Designing a minibinder against a Salix TF-B3 domain-containing protein

A histidine sits on a helix of the target, between a second histidine and an arginine, with further arginines on the strands and loops nearby. The target is a TF-B3 domain-containing protein from Salix, and the binder is a 67-residue design that lays two helices across this site. All structures here are computed, and each change in binding reflects a model's assessment of the variant's interface, with nothing measured.

Target sequence: MEVFNKELKPTDIHHRFSVPSRSLQYIDFAGEFSVDLRVQDSSGELRLIRCRKRHGDYAKPELSKGWRKYVADYELRVGDRVVLLAEEDRRLGSQYRIEAMRTINLFGHEVWGGLPRAN

Starting binder sequence: MTEEEKEEEKEELIESVKRVMREDVEEYYALMEKYKDNPEKRRDIDRFYREEMENHLEVLAEIRALN

This is the structural model for those sequences.
Amino acid sequence: MEVFNKELKPTDIHHRFSVPSRSLQYIDFAGEFSVDLRVQDSSGELRLIRCRKRHGDYAKPELSKGWRKYVADYELRVGDRVVLLAEEDRRLGSQYRIEAMRTINLFGHEVWGGLPRAN
Amino acid sequence: MTEEEKEEEKEELIESVKRVMREDVEEYYALMEKYKDNPEKRRDIDRFYREEMENHLEVLAEIRALN
Repeated sequence: MEVFNKELKPTDIHHRFSVPSRSLQYIDFAGEFSVDLRVQDSSGELRLIRCRKRHGDYAKPELSKGWRKYVADYELRVGDRVVLLAEEDRRLGSQYRIEAMRTINLFGHEVWGGLPRAN
Repeated sequence: MTEEEKEEEKEELIESVKRVMREDVEEYYALMEKYKDNPEKRRDIDRFYREEMENHLEVLAEIRALN
């Protein structure tokens, strides 16, 4: 299940990741204003990445704690794309899988290619 | 990228972070009022927003050091 698929902007790289509001339907905050998501990256590493929402009807969800380390480990940059996928069983192991992609030129065609861990 | 373009990008990032910091302060006070009769929840909120503010300040320092 795709939770979000977003192209990174400068603030996503340098500050914190702005989560699309439609993604809230796939994230259980259990009545709190933040939750630490159990996320497996493409290298198989299990990570805790905090998702935070604002009080009231305008939640403006964001990834905060743990996000910048992911950016550094994969050397993400503006224009890269990040996809968060929900796993089948939320009670065990990782609840989500995260993937990063970058455009490459393949015989004159621009296509998205998966990014390997850089660090 | 020209030096002028680099400085404009840096200033935009700084302003974006400052905007979030102001929003966090507003949210902090709203939550502290909402939970004024709940000391345990108030301690949790205070710790959370202190950690967020420390992160914002750290980010600002990193942005200001960009070349």

Each round makes one or more replacements in the working design, the best binder so far, and compares the variant with it.

Round 1. Is Val20His bad news for predicted binding? Prediction: no, it is very good news. Val20, on the binder's first helix, only rests against target His15. Histidine keeps that contact and adds a hydrogen bond to target Glu62, which valine cannot make. Elsewhere, binder Asn55 gains a hydrogen bond to target Arg16, and binder Glu9 and Glu52 pack more closely against the target. A side chain that can both pack and bond seems to suit this spot, and His20 is carried forward.

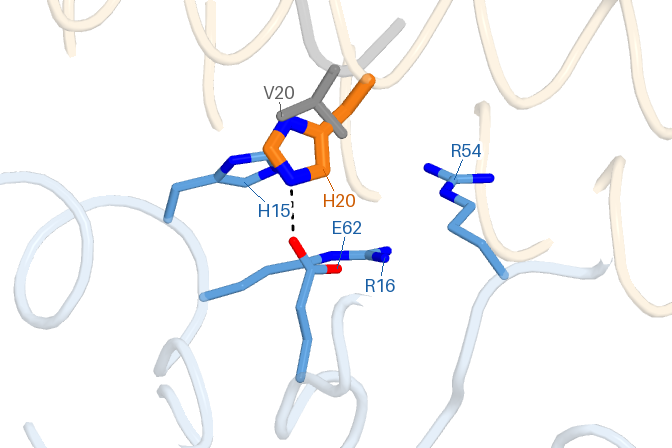
Val20His with target His15, Arg16, Arg54 and Glu62; in the close-ups, the old side chain is gray, the new one orange and target residues blue. Dashes in these pictures mark polar contacts in a single prediction; the discussion ignores those that don't recur across predictions.

Round 2. Does the Glu15Ala variant retain, exceed or fall short of the working design's modelled binding? Prediction: it roughly retains it. Binder position 15 lies on the first helix, and neither glutamate nor alanine makes lasting contact with the target, so there is probably little to gain or lose. Glu15 stays.

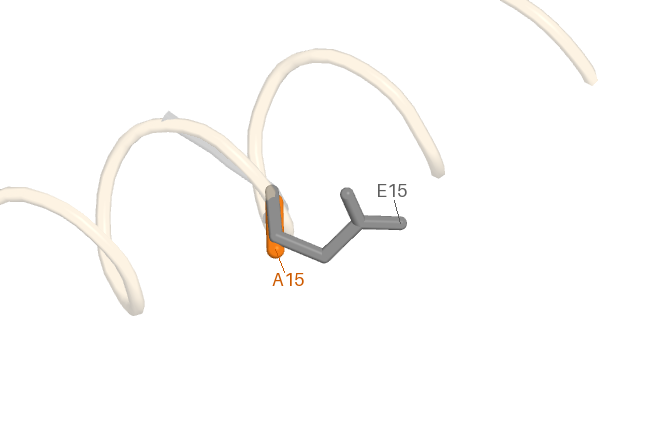
Glu15Ala, with no target residue near enough to draw.

Round 3. Is the Ser16His variant expected to bind worse than the working design? Prediction: no, they are comparable. Binder Ser16, on the first helix, only grazes target Thr11. Histidine lies against target Thr11 and His15 and hydrogen-bonds to the latter. However, binder Glu9 leaves target Pro10, and binder Glu52 comes close to the like charge of target Glu62. Gains and costs may cancel, and the working design is unchanged.

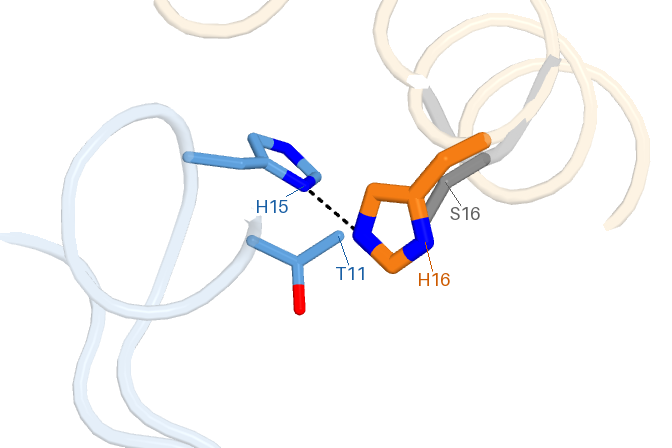
Ser16His with target Thr11 and His15.

Round 4. Does Glu52Asp spell trouble for predicted binding? Prediction: yes, serious trouble. From the second helix, binder Glu52 forms salt bridges with target Arg16, Arg50 and Arg52. Aspartate has the same charge but is one carbon shorter. It still pairs with target Arg16 and Arg52, yet loses the bridge to Arg50 and the packing against Arg52, while binder Phe48 also parts from target Arg50. Reach appears to matter as well as charge, and Glu52 stays.

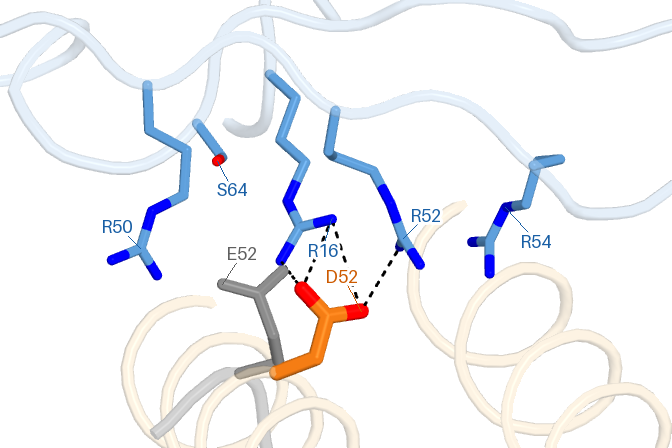
Glu52Asp with target Arg16, Arg50, Arg52, Arg54 and Ser64.

Round 5. Does Lys41Tyr match, beat or trail the working design in computed binding? Prediction: it trails far behind. Binder Lys41, on the second helix, pairs with Glu32 in a target loop. Tyrosine is bulky and uncharged, so it cannot supply that salt bridge. The variant has no reliably placed complex, leaving it uncertain whether this explains so large a drop. Lys41 stays.

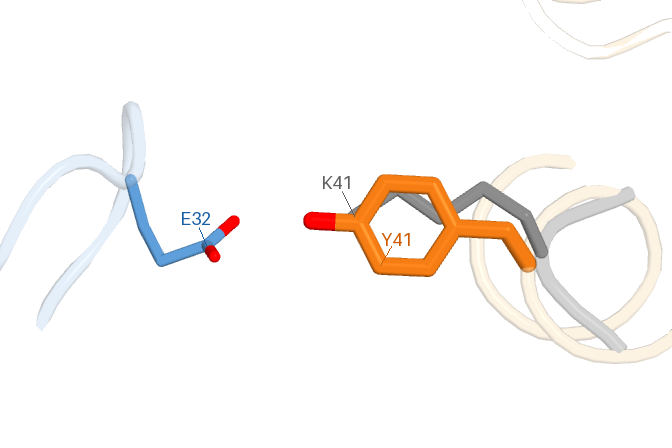
Lys41Tyr, laid onto the earlier design's pose, with target Glu32.

Round 6. Is Glu9Arg + Phe48Ile + Glu52Asp a weaker predicted binder than the working design? Prediction: yes, much weaker. In the working design, binder Glu9 touches target Pro10, and binder Phe48 lies across target Ser34, Arg50 and Arg52, beside the salt bridges of binder Glu52. The model cannot settle the variant on the target. Glu52Asp is already very costly alone, so the other two replacements cannot be judged. None is kept.

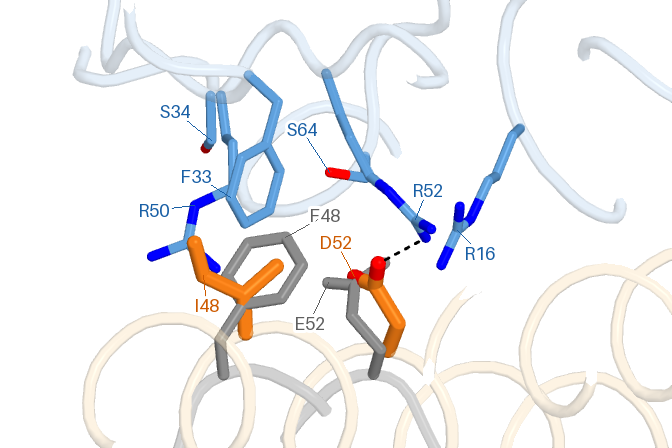
Glu52Asp and Phe48Ile with target Arg16, Phe33, Ser34, Arg50, Arg52 and Ser64.

Round 7. Is Ser16Thr bad news for modelled binding? Prediction: yes, very bad news. Binder Ser16 has only a glancing contact with target Thr11, yet adding a methyl group leaves the complex without a dependable arrangement. The contacts do not explain this. Size alone is an unlikely cause, since the larger histidine is tolerated, though threonine's branch next to the backbone may sit poorly in the helix. The replacement is dropped.

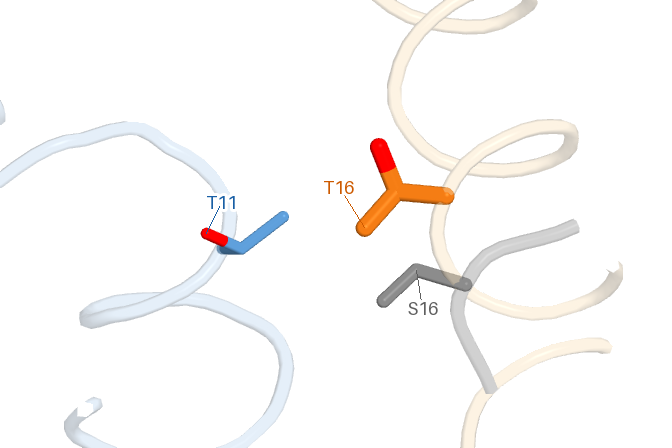
Ser16Thr with target Thr11.

Round 8. Does Val17Ile preserve, raise or lower predicted binding? Prediction: it lowers it. Valine and isoleucine both pack against target His15 from the first helix, but in the variant, binder Leu66, near the end of the chain, loses target His14. The extra carbon may disturb how the binder's helices sit together. Val17 stays.

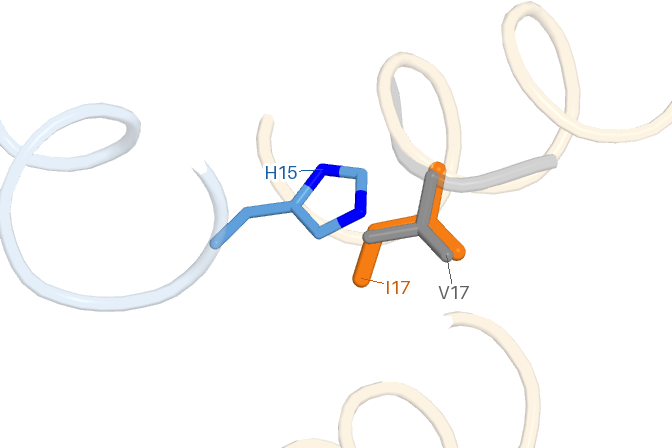
Val17Ile with target His15.

Round 9. Is the Glu9Ser + Asp24Glu + Glu58Gln variant expected to bind less well than the working design? Prediction: yes, less well. Binder Ser9 no longer reaches target Pro10, and neutral Gln58 gives up the salt bridge to target Arg68. Binder Asp24 pairs with target Arg52 and Arg54, whereas the longer Glu24 keeps only Arg52 and approaches the negative charge of target Glu62. New packing on target Phe33 apparently does not compensate. The blame cannot be divided among the three, and all are dropped.

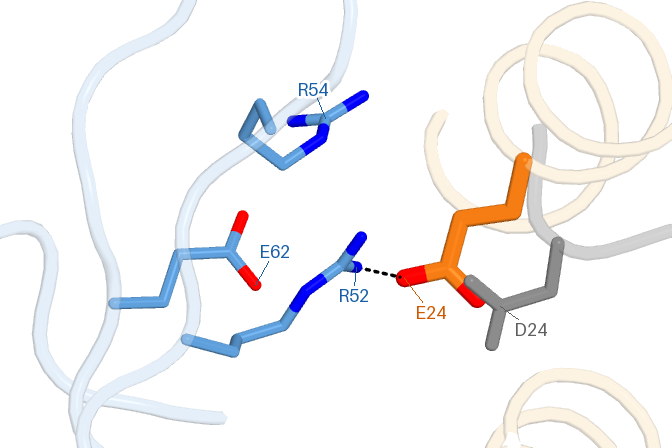
Asp24Glu with target Arg52, Arg54 and Glu62.

Round 10. Does Asn55Asp harm predicted binding? Prediction: no, it helps. Binder Asn55, on the second helix, hydrogen-bonds to target Arg16. Aspartate is nearly the same shape but negatively charged, and forms salt bridges with both target Arg16 and Arg68. That pairing probably outweighs binder Phe48 losing target Arg50 and binder Glu52 nearing target Glu62. Asp55 joins His20 in the working design.

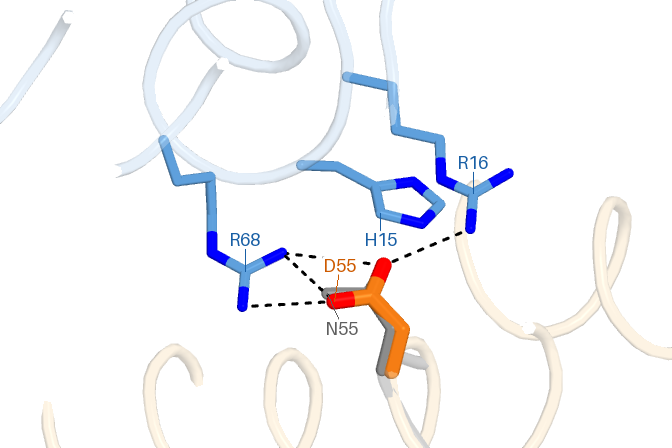
Asn55Asp with target His15, Arg16 and Arg68.

Round 11. Does Glu23Leu + Asp24Val + Glu58Phe equal, exceed or fall short of the working design's computed binding? Prediction: it falls far short. Binder Glu23 pairs with target Arg54 and Lys60, binder Asp24 with target Arg52 and Arg54, and binder Glu58 with target Arg68. All three become hydrophobic, and no trustworthy complex emerges. Removing so much negative charge opposite a positive surface is a likely cause, although no single position is isolated. The three acids stay.

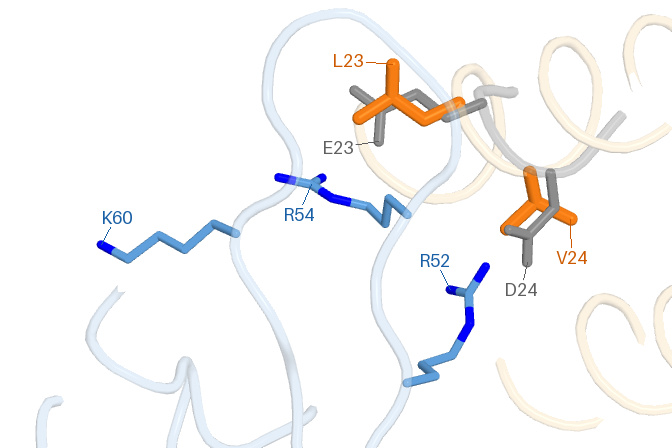
Glu23Leu and Asp24Val with target Arg52, Arg54 and Lys60.

Round 12. Is Ser16His + His56Asp + Val59Ala worse at modelled binding than the working design? Prediction: no, it is better. Binder His16 again packs against target Thr11 and His15 and bonds to the latter. On the second helix, Asp56 preserves the old histidine's hydrogen bond to target His15 and adds a salt bridge to target Arg16. Binder Ala59 still touches target His15 but, unlike valine, misses target Arg68. The new charge pair is a plausible contributor, and Ser16His alone makes little difference in round 3, but the gain belongs to the set. All three are carried forward.

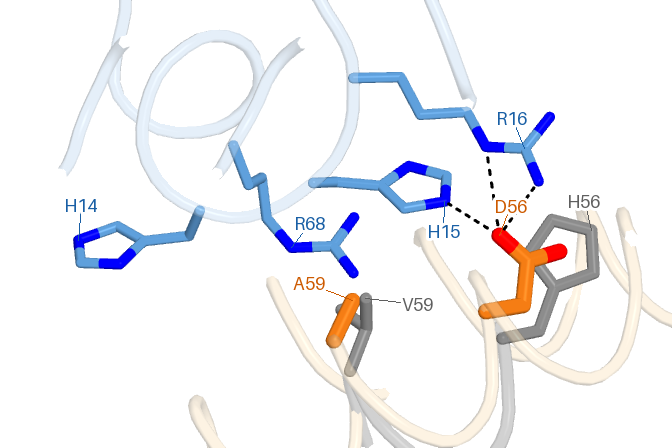
Val59Ala and His56Asp with target His14, His15, Arg16 and Arg68.

Round 13. Is His20Trp a setback for predicted binding? Prediction: yes, it is. Binder His20 now hydrogen-bonds to both target Arg16 and Glu62. Tryptophan packs against target His15, Arg54 and Glu62 but makes neither bond, and binder Asp24 and Glu27 lose their salt bridges to target Arg54, though others form elsewhere. Together with the valine comparison, this suggests that the position rewards a compact ring able to hydrogen-bond. His20 stays.

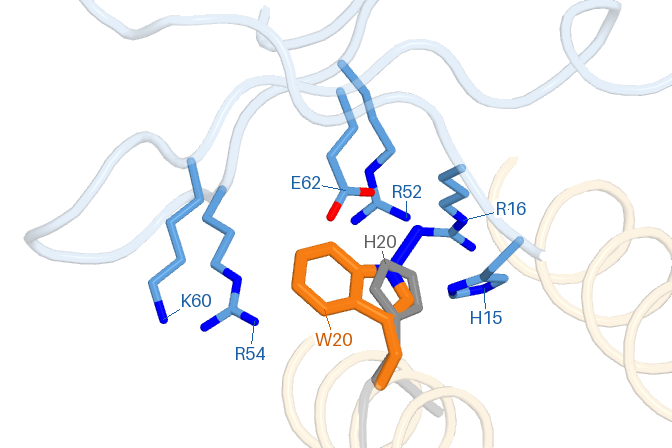
His20Trp with target His15, Arg16, Arg52, Arg54, Lys60 and Glu62.

Round 14. Does Leu13Lys maintain, improve or weaken the working design's expected binding? Prediction: it weakens it greatly. Binder Leu13, on the first helix, nestles against target Pro10, Thr11 and His14. Lysine holds on only to His14, while binder Ala59 loses target His15 and binder Leu66 loses target His14. A flexible, charged side chain seems to loosen this whole patch of packing. Leu13 stays.

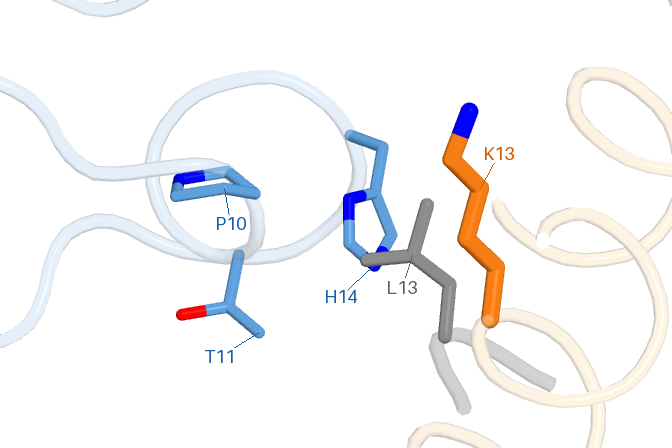
Leu13Lys with target Pro10, Thr11 and His14.

Round 15. Is the Glu27His variant a poorer predicted binder than the working design? Prediction: yes, poorer. From the first helix, binder Glu27 forms salt bridges with target Arg52 and Arg54 and a hydrogen bond to the backbone of target His55. Histidine merely leans on target His55, and binder His20 also loses its hold on target Glu62. The missing carboxylate probably accounts for the decline, so Glu27 stays.

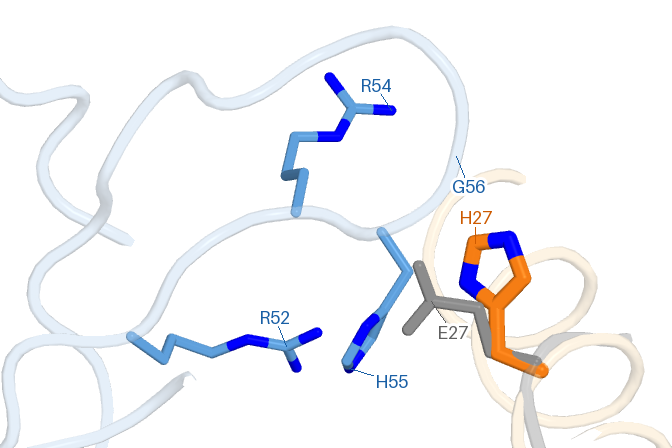
Glu27His with target Arg52, Arg54, His55 and Gly56.

Round 16. Is Glu27Tyr + Leu31Phe + Asp55Ser bad news for computed binding? Prediction: yes, it is bad news. Binder Tyr27 packs against target His55 without glutamate's salt bridges, and binder Phe31 lacks leucine's contact with that same histidine. Binder Ser55 hydrogen-bonds to target Arg68 but cannot pair by charge with it or with target Arg16. The loss of acids fits rounds 10 and 15, though each replacement's share is unknown. None is adopted.

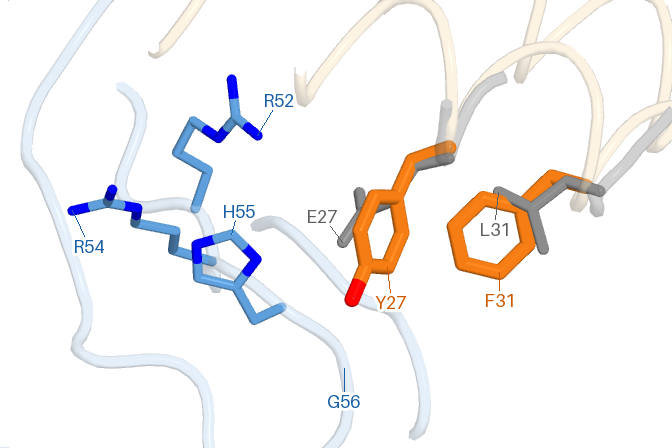
Glu27Tyr and Leu31Phe with target Arg52, Arg54, His55 and Gly56.

Round 17. Does Val17Asn + Glu27Leu + Asp55Gln retain, surpass or fall below the working design's predicted binding? Prediction: it falls below. Binder Asn17 touches target His15, as valine does. Binder Leu27 trades salt bridges for packing on target Arg54 and Tyr58, and binder Gln55 leaves target Arg16 and Arg68 to rest against target Lys65. Packing again seems a poor substitute for charge pairs, although the replacements are not separated. The working design stands.

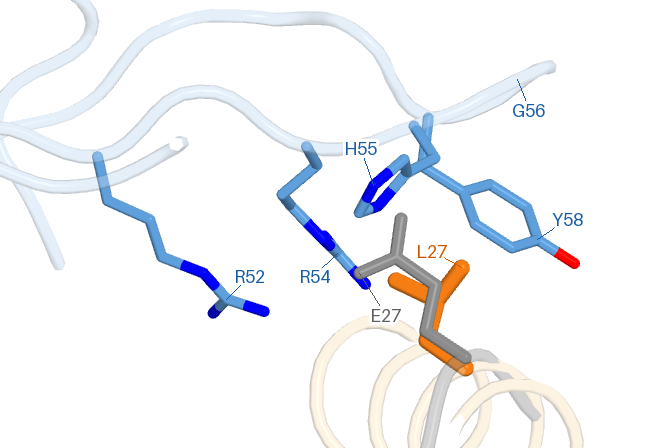
Glu27Leu with target Arg52, Arg54, His55, Gly56 and Tyr58.

Round 18. Is Glu23Tyr + Phe48Ala + Glu51Trp expected to bind worse than the working design? Prediction: yes, far worse. Binder Tyr23 exchanges a salt bridge with target Arg54 for packing on target Tyr58. Binder Trp51 likewise abandons target Arg50 for target Ser64 and Lys65. Binder Ala48 touches target Phe33 but cannot cover target Ser34, Arg50 and Arg52 as the phenylalanine ring does. Any of these losses could contribute, and all three replacements are dropped.

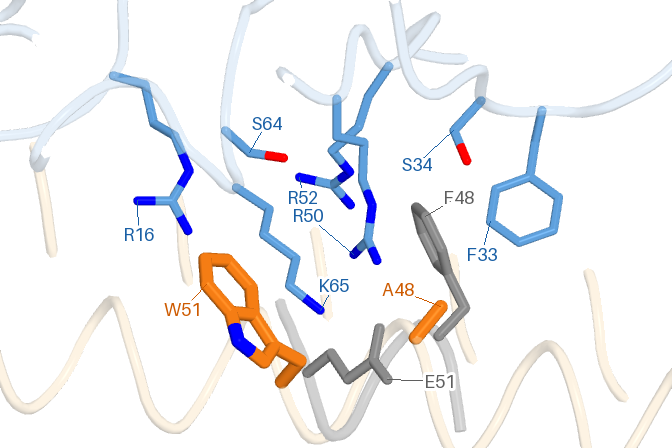
Glu51Trp and Phe48Ala with target Arg16, Phe33, Ser34, Arg50, Arg52, Ser64 and Lys65.

Round 19. Does Leu31Glu hurt modelled binding? Prediction: no, it makes little difference either way. Binder Leu31, on the first helix, rests against His55 in a target loop. Glutamate keeps that packing and adds a hydrogen bond, perhaps too exposed to water to count for much. Leu31 stays.

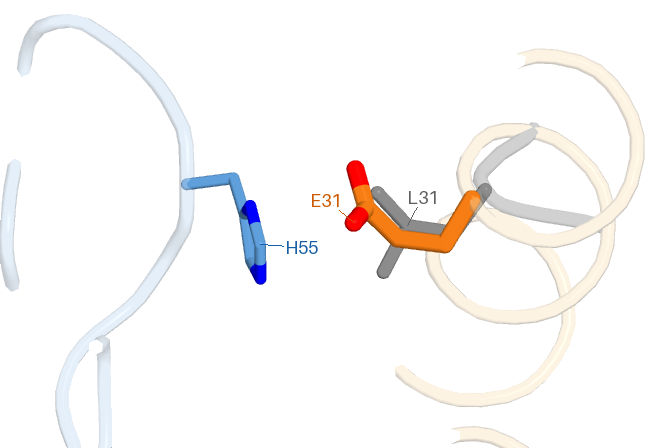
Leu31Glu with target His55.

The best design overall is the one from round 12, carrying Ser16His + Val20His + Asn55Asp + His56Asp + Val59Ala. It is predicted to bind far better than the starting design, with a confidently modelled interface.

Final binder sequence: MTEEEKEEEKEELIEHVKRHMREDVEEYYALMEKYKDNPEKRRDIDRFYREEMEDDLEALAEIRALN

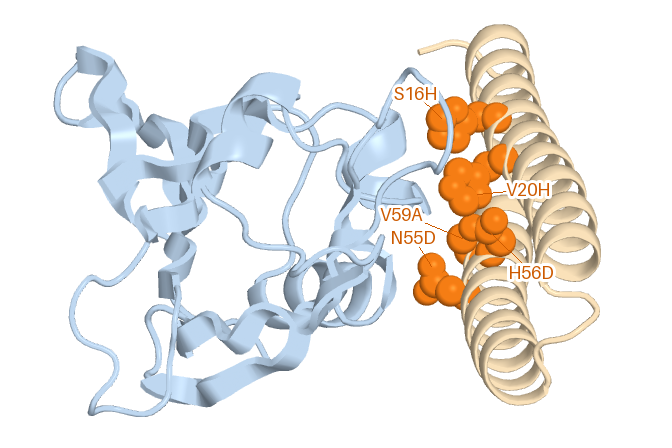
The whole final complex, with the target pale blue, the binder pale orange and side chains that differ from the start as orange spheres.

Against this target, the predictions favor acids placed to meet its arginines. On the binder's first helix, Glu23, Asp24 and Glu27 face target Arg54, the last two also reaching Arg52. On the second, Glu51, Glu52, Asp55, Asp56, Glu58 and Glu62 meet target Arg16, Arg50, Arg52 and Arg68 between them. Single replacements give the clearest support for an acid at binder positions 27 and 55, and for the full length of glutamate at 52.

Around target His14 and His15, the predictions favor close packing with well-placed hydrogen bonds: leucine at binder position 13, valine at 17, and histidine at 20, which also reaches target Arg16 and Glu62. Binder His16, Asp56 and Ala59 are favored as a group. Binder Phe48 covers the target's strands, though it is never changed alone, and binder positions 15 and 31 show some freedom.

The predictions argue against trading the interface acids for neutral or hydrophobic residues, shortening binder Glu52, putting lysine at 13, or enlarging 17 to isoleucine or 20 to tryptophan. They also disfavor threonine at binder position 16 and tyrosine at 41, for less certain reasons. An added contact is not always enough: the best-supported gains come from a side chain whose size and polarity both fit its partners.